Side-chain changes in a nanobody modelled against an ArsR-type helix-turn-helix protein

The starting design is a 112-residue nanobody set against a patch of helices, strands and loops on an HTH ArsR-type domain-containing protein from the Parcubacteria group. All structures and outcomes here are computed predictions of the interface, and none is a laboratory measurement.

Target sequence: MQKLEKAFKALANTKRLQIIRFLLKNKGMSVGEIAEEIETSLKSTSKHLLTLYHAEFLEKDRVHGLTLYNLSGNLGDVERMAVNSIQKHKG

Starting nanobody: EVQLVESGGGLVQAGGSLRLSCVASGITLGRFAMAWYRQPPGNERDWVATIEGGETDEADSVKGRFTVSRDNAKNTLYLQMNSLEPEDTATYYCWDSIKKIWGQGTLVTVSS

Computed backbone of the complex, before any changes:
Amino acid sequence: MQKLEKAFKALANTKRLQIIRFLLKNKGMSVGEIAEEIETSLKSTSKHLLTLYHAEFLEKDRVHGLTLYNLSGNLGDVERMAVNSIQKHKG
Amino acid sequence: EVQLVESGGGLVQAGGSLRLSCVASGITLGRFAMAWYRQPPGNERDWVATIEGGETDEADSVKGRFTVSRDNAKNTLYLQMNSLEPEDTATYYCWDSIKKIWGQGTLVTVSS
Repeated sequence: MQKLEKAFKALANTKRLQIIRFLLKNKGMSVGEIAEEIETSLKSTSKHLLTLYHAEFLEKDRVHGLTLYNLSGNLGDVERMAVNSIQKHKG
Repeated sequence: EVQLVESGGGLVQAGGSLRLSCVASGITLGRFAMAWYRQPPGNERDWVATIEGGETDEADSVKGRFTVSRDNAKNTLYLQMNSLEPEDTATYYCWDSIKKIWGQGTLVTVSS
């Protein structure tokens, strides 16, 4: 139940839903690129990304000194269902 | 218009030091990652160093010798290059992670 709660809590934020939707279409995005997309500060964007990362929605890699984020390639059932719902959402 | 202008390159003896500067206009540097790359003659452009926020990272080949820093008040990125070797000879480019633009480059030649 704790893992499930963490997943739903991570999704209970409009900016974090926007991040997931952005990363469905875009691979290997930096904090700066994501911050531009969701129109939020670097600091706030970093916090959102770490929240999603710790809830196992995201992977991160360090490439040429940049931290790059992707949707996890190994989503659990609940996380996959949530991502699919975000992908299908109109608006 | 966003522009990056590098300067400080030149000819230097092996073991010497140089400091490169990259002045940005049309963008505020203190928010986003910036990097130095270099292109040795006849080779591909290689990553050298990155600063993101207050944190830095350097390629293994230059770690301990090169230091990247940023002065947000002057909108300027720096590369301090110490203990230069002939293998460091390259055109050095400044790169911005948001607009994904390059400067014009500044040539560094290290003679043996």

Residues are numbered sequentially along each chain, with no antibody scheme applied. The nanobody's framework residues Tyr37 and Trp47, with Thr50 of CDR2, hydrogen-bond to target His64, and Trp47 and Thr50 also lie against target Gly65. Target Leu66 is covered by binder Ala33, Thr50 and Trp95. Binder Phe32 and Ile98 rest on the helix carrying target Gly32. Two salt bridges join binder Asp57 to target Arg62 and binder Lys100 to target Glu33. Each candidate changes the nanobody only and is compared with the incumbent, the best design so far.

1. The first candidate combines Phe32Leu in CDR1 with Ile98Asp in CDR3. Both original side chains lie against target Gly32, and Ile98 also meets target Glu33. The modelled interaction gets weaker, and the nanobody can no longer be placed with confidence. Losing nonpolar cover over the helix and bringing a carboxylate near Glu33 could each contribute.

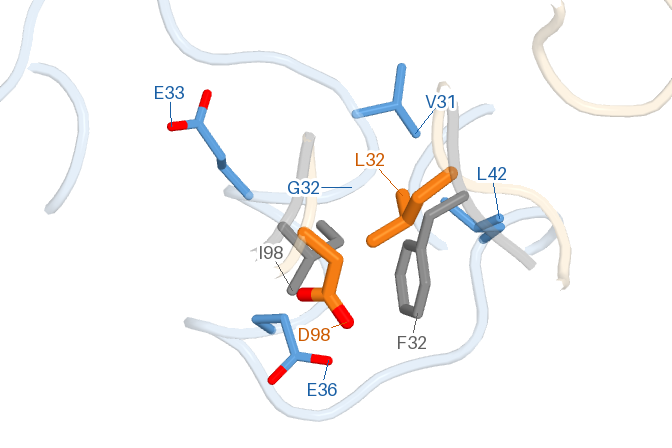
Ile98Asp and Phe32Leu laid onto the earlier pose near target Gly32 and Glu33, with old side chains gray, new ones orange and target residues blue. These views use one predicted model apiece and draw its polar contacts as dashes; some don't hold up in repeat predictions, and the text doesn't count them.

2. Asp57Arg reverses the charge of the CDR2 residue that pairs with target Arg62 and touches target Gly65. The change is expected to hurt. No reliable pose emerges, plausibly because an attraction gives way to repulsion between two arginines.

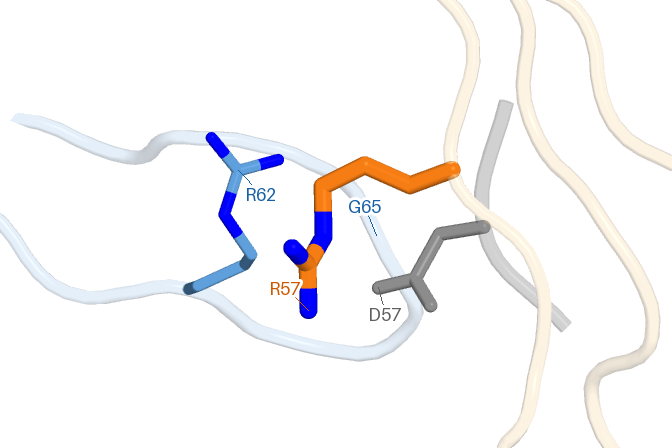
Asp57Arg beside target Arg62 and Gly65.

3. Thr50Tyr is paired with Ile98Ser. Thr50 hydrogen-bonds to the backbone of target His64 and touches Gly65 and Leu66, while Ile98 covers target Gly32 and Glu33. This candidate is expected to be a weaker binder, and its placement is uncertain. A tyrosine may crowd the loop, or a serine may offer the helix too little surface.

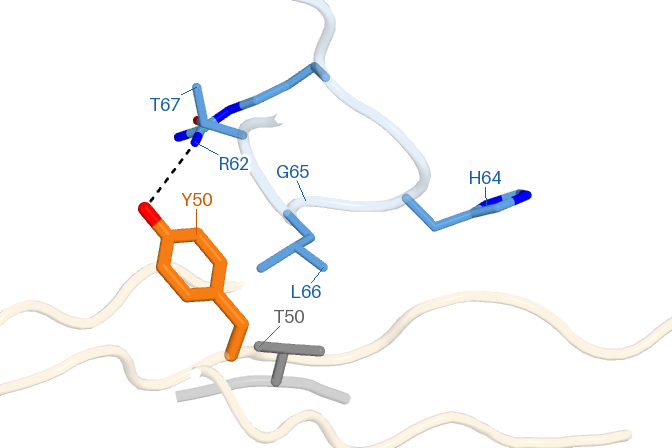
Thr50Tyr near target His64, Gly65 and Leu66.

4. Phe32Tyr adds a hydroxyl to the ring over target Gly32, and Gly53Met adds a side chain at a CDR2 position with no persistent contact. The modelled interaction gets stronger, and the candidate becomes the incumbent. Tyr32 keeps Gly32 and reaches target Leu42, while Met53 settles against target Val31 and Ser46. Burial of more nonpolar surface is the likely reason, though the credit cannot be divided.

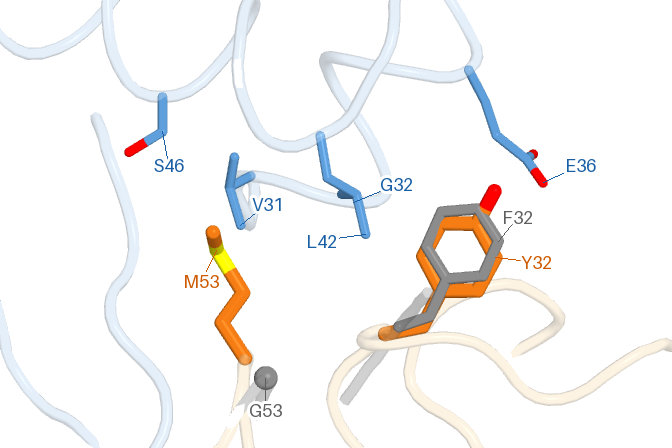
Phe32Tyr and Gly53Met with target Val31, Gly32, Leu42 and Ser46.

5. Asp57Ser puts a small neutral residue in place of the partner of target Arg62. The change is expected to hurt, and the incumbent stays. Ser57 hydrogen-bonds to Arg62, but the salt bridge and the contact with target Gly65 are gone. In this setting those losses seem to outweigh a new contact between binder Arg31 and target Leu42.

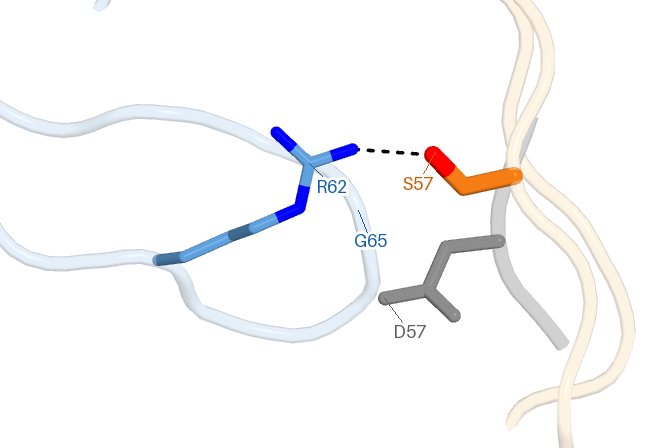
Asp57Ser beside target Arg62 and Gly65.

6. Arg31Asp alters a CDR1 residue that only grazes target Leu42, and Ile98Leu reshapes one that now touches target Gly32, Glu33 and Glu36. The pair is expected to help, and both changes are carried forward. Asp31 remains peripheral, and Leu98 retains only Glu36, so the contacts do not explain the gain.

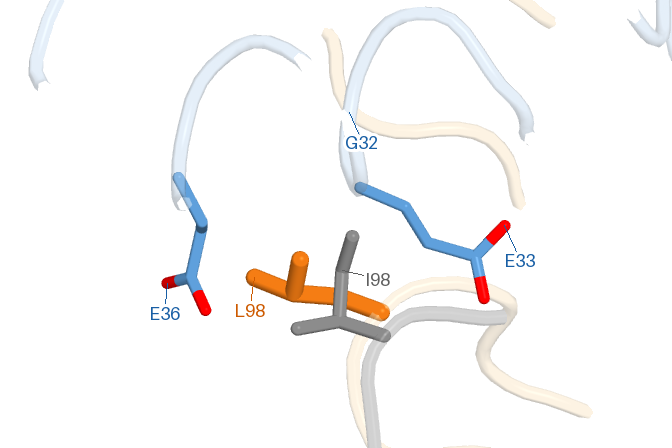
Ile98Leu near target Gly32, Glu33 and Glu36.

7. Asp31Tyr comes with Glu52Leu. Asp31 is marginal to target Leu42, whereas Glu52 of CDR2 hydrogen-bonds to the backbone and side chain of target Thr67. The modelled interaction gets much weaker, with no dependable pose. Leucine cannot make those side-chain hydrogen bonds, but the bulk added at position 31 may also be responsible.

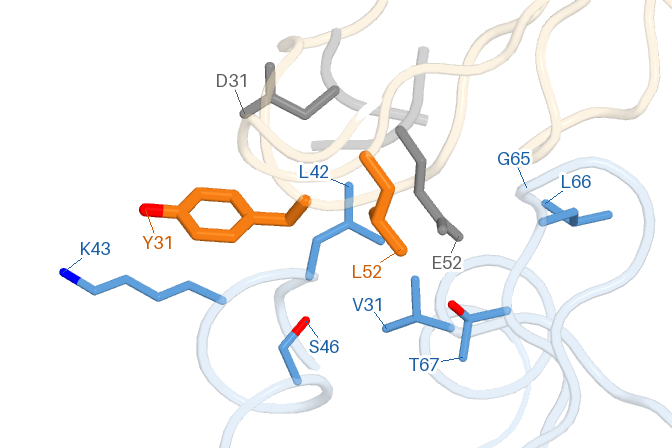
Glu52Leu and Asp31Tyr with target Val31, Leu42 and Thr67.

8. Ser97His enlarges a CDR3 residue in contact with target Leu66. The candidate is expected to be a stronger binder and takes over as incumbent. His97 stays against Leu66, while binder Trp95 leaves it. Binder Glu52 gives up its bond to the side chain of target Thr67 and, with Met53, gains contact with target Val31. The imidazole probably covers the leucine better than serine does, although the shift in CDR2 may matter too.

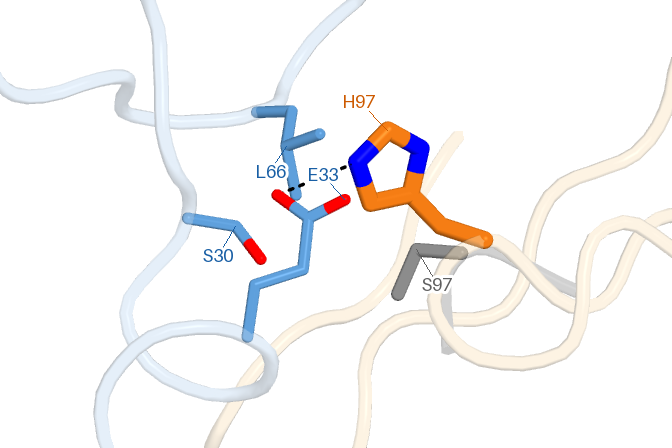
Ser97His near target Ser30, Glu33 and Leu66.

9. Tyr32Lys and Glu52Arg introduce two positive charges, replacing the ring over target Gly32 and Leu42 and the glutamate against target Val31. Together they are expected to hurt greatly. Lys32 finds no lasting partner, Arg52 sits close to the like charge of target Arg62, and binder Met53 loses target Val31 and Ser46. A new salt bridge from binder Lys99 to target Glu36 appears insufficient to offset the lost packing and probable repulsion.

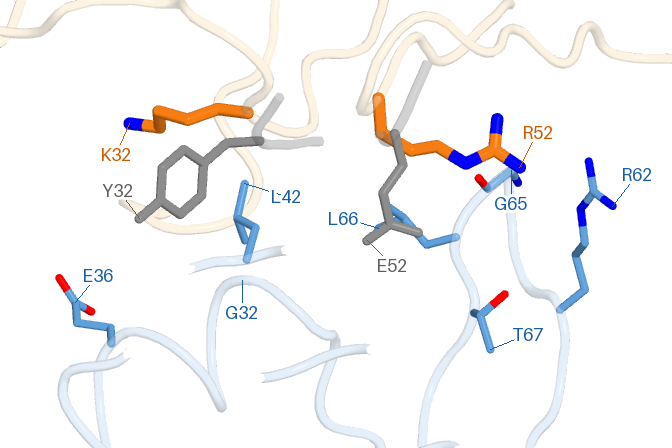
Glu52Arg and Tyr32Lys with target Gly32, Leu42 and Arg62.

10. Tyr32Arg, made alone, replaces the same ring over target Gly32 and Leu42. The modelled interaction gets weaker. Arg32 merely brushes Leu42, and binder Glu52 and Met53 both leave target Val31, although binder Lys99 again pairs with target Glu36. The tyrosine seems to supply a broad surface that also steadies the neighbouring CDR2 contacts.

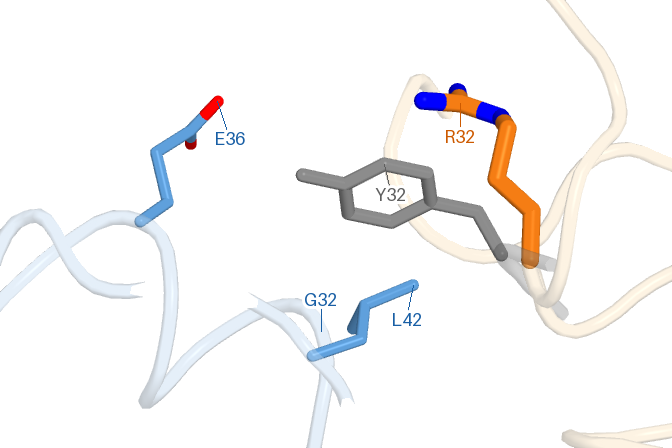
Tyr32Arg near target Gly32, Glu36 and Leu42.

11. Thr50Glu is combined with Glu52Leu. Thr50 holds the backbone of target His64 and touches Gly65, and Glu52 lies against target Val31. A far weaker binder is expected, and the model cannot settle on a pose. As with tyrosine at position 50, a larger residue may not fit against the loop, but neither replacement is tested alone.

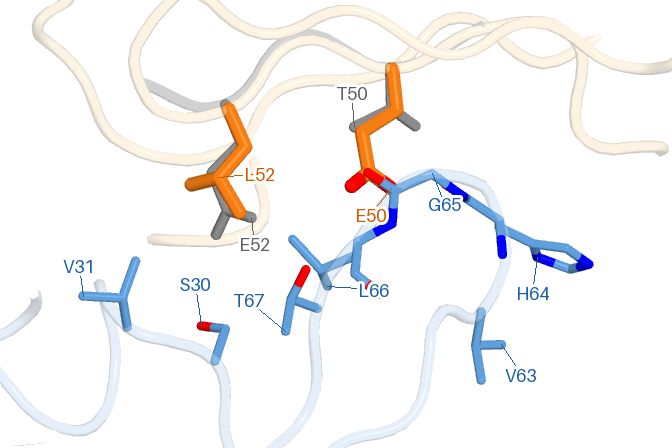
Glu52Leu and Thr50Glu laid onto the earlier pose near target Val31, His64 and Gly65.

12. Tyr32Arg returns with Asp57Thr, replacing the ring over target Gly32 and Leu42 and the charged partner of target Arg62. The modelled interaction gets much weaker. Thr57 hydrogen-bonds to Arg62 and keeps target Gly65, but Arg32 has no stable contact, and binder Glu52 and Leu98 lose target Val31 and Glu36 respectively. The drop exceeds that of Tyr32Arg alone, suggesting that the threonine adds a cost here.

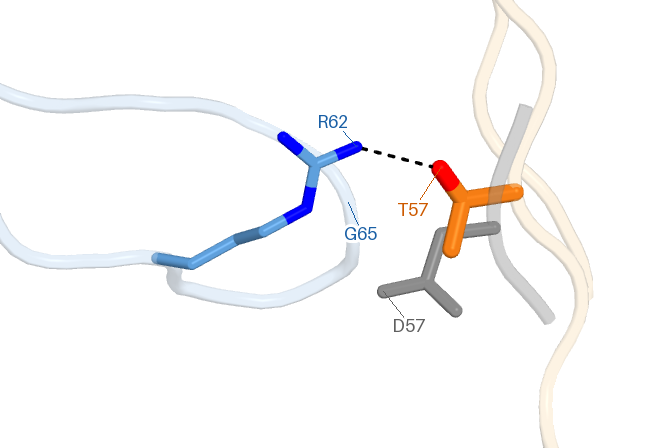
Asp57Thr beside target Arg62 and Gly65.

13. Asp57Ser, which removes the salt bridge to target Arg62, is now joined by Lys99Arg at a CDR3 position in slight contact with target Glu36. The modelled interaction is about unchanged, and the incumbent stays. Ser57 again hydrogen-bonds to Arg62, and Arg99 engages nothing consistently. The contacts do not show why serine is tolerated here when it was costly earlier.

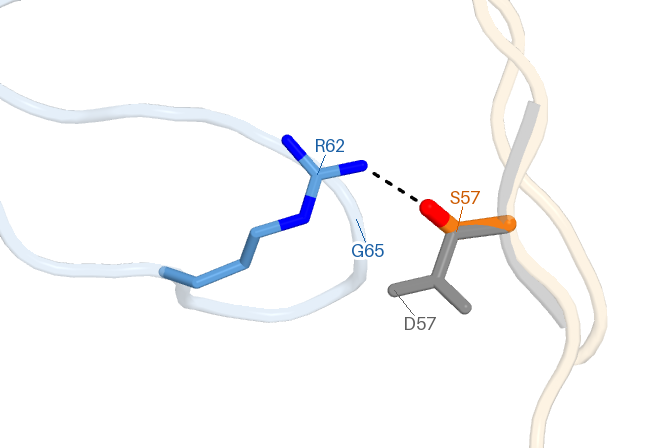
Asp57Ser with target Arg62 and Gly65.

14. Tyr32His shrinks the ring over target Gly32 and Leu42, and Glu52Leu removes the charge beside target Val31. The pair is expected to hurt. Leu52 keeps Val31, but His32 only skims Leu42, and binder Met53 loses target Val31 and Ser46. Binder Ala33 and Tyr37 gain contact with target Leu66 and His64 respectively, apparently too little to compensate. Leucine at position 52 is thus compatible with a defined pose.

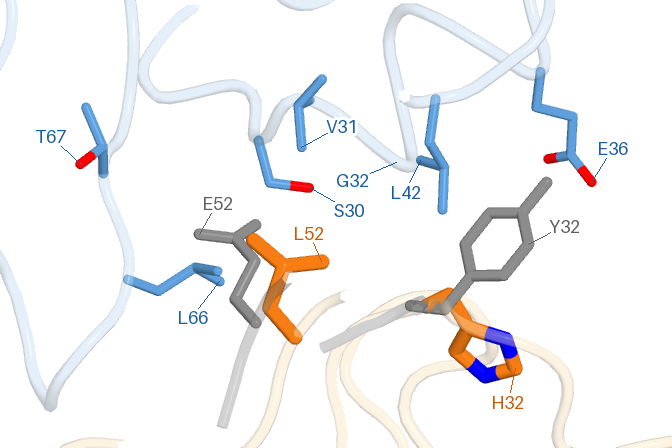
Glu52Leu and Tyr32His with target Val31, Gly32 and Leu42.

15. Ala33Tyr enlarges a CDR1 residue at the edge of target Leu66, while Met53Val shortens the side chain spanning target Val31, Leu42 and Ser46. The candidate is expected to be a much weaker binder. Tyr33 bonds to the backbone of target His64 and covers Gly65 and Leu66, and binder Lys99 pairs with target Glu36. However, Val53 scarcely reaches Leu42, and binder Trp47 and Glu52 lose target Gly65 and Val31 respectively. The valine may be too short, or the tyrosine may displace its neighbours.

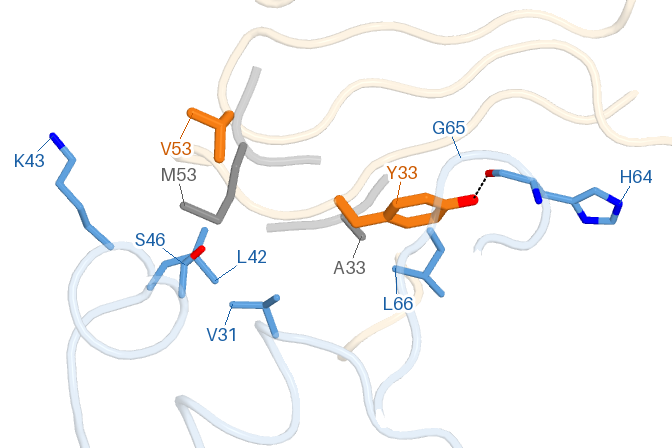
Met53Val and Ala33Tyr with target Val31, Leu42, His64 and Leu66.

16. Thr56Val and Asp57Asn alter adjacent CDR2 residues, one marginal to target Arg62 and the other salt-bridged to it and touching target Gly65. The pair is expected to make little difference, so the incumbent stays. Val56 makes no regular contact, while Asn57 lies against and hydrogen-bonds to both Arg62 and the Gly65 backbone. These bonds, with added contact between binder Tyr37 and target His64, may offset the missing charge.

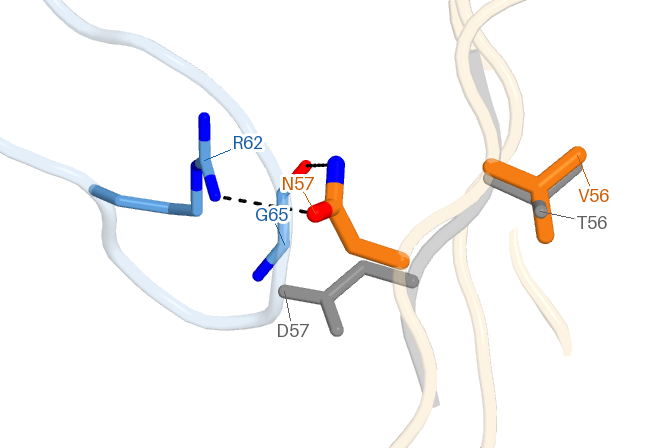
Asp57Asn and Thr56Val beside target Arg62 and Gly65.

17. Glu52Pro replaces the CDR2 residue resting on target Val31. The modelled interaction gets far weaker. Pro52 makes only glancing contact with target Gly65, and binder Met53 also loses Val31. Proline restricts the backbone and lacks an amide hydrogen, so it probably distorts the loop that presents the methionine.

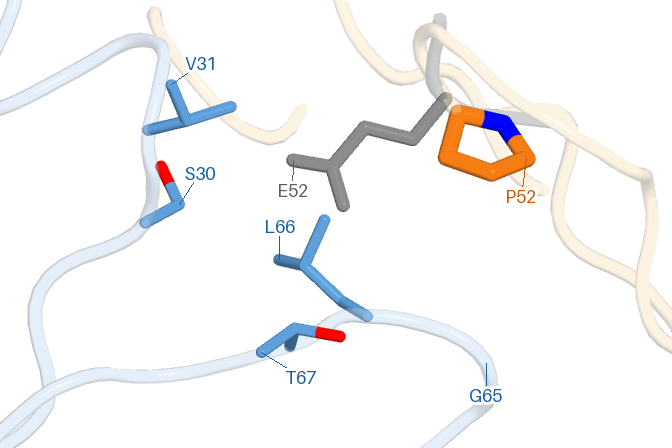
Glu52Pro near target Val31, Gly65 and Thr67.

The best design overall is candidate 8, carrying Arg31Asp, Phe32Tyr, Gly53Met, Ser97His and Ile98Leu. It is expected to be a far stronger binder than the starting design, and its interface is modelled with confidence.

Final nanobody: EVQLVESGGGLVQAGGSLRLSCVASGITLGDYAMAWYRQPPGNERDWVATIEMGETDEADSVKGRFTVSRDNAKNTLYLQMNSLEPEDTATYYCWDHLKKIWGQGTLVTVSS

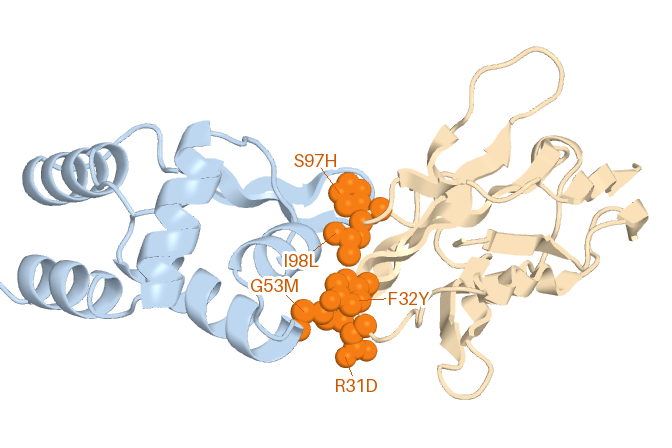
The final complex, with the target pale blue, the binder pale orange and the side chains that differ from the start as orange spheres.

For this target, the predictions favor broad coverage of Val31, Gly32, Leu42 and Ser46, supplied by tyrosine at binder position 32 and a long, flexible methionine at 53, with Glu52 kept alongside. The target's His64–Gly65 loop suits the hydrogen bonds of binder Tyr37, Trp47 and the small Thr50, and target Leu66 suits a histidine at binder 97. Target Glu33 and Glu36 are met by binder Leu98, with Lys100 pairing with Glu33. Opposite target Arg62, aspartate is the safest choice at binder 57, although asparagine or serine can match it in some combinations.

The predictions disfavor arginine at binder 57 or 32 and proline at 52. On the less direct evidence of paired changes, they also disfavor arginine at 52, smaller residues or lysine at 32, larger residues at 50, small polar residues at 98, and valine at 53 combined with tyrosine at 33. New contacts elsewhere, including a salt bridge to target Glu36, are not predicted to make up for lost coverage around target Val31 and Leu42.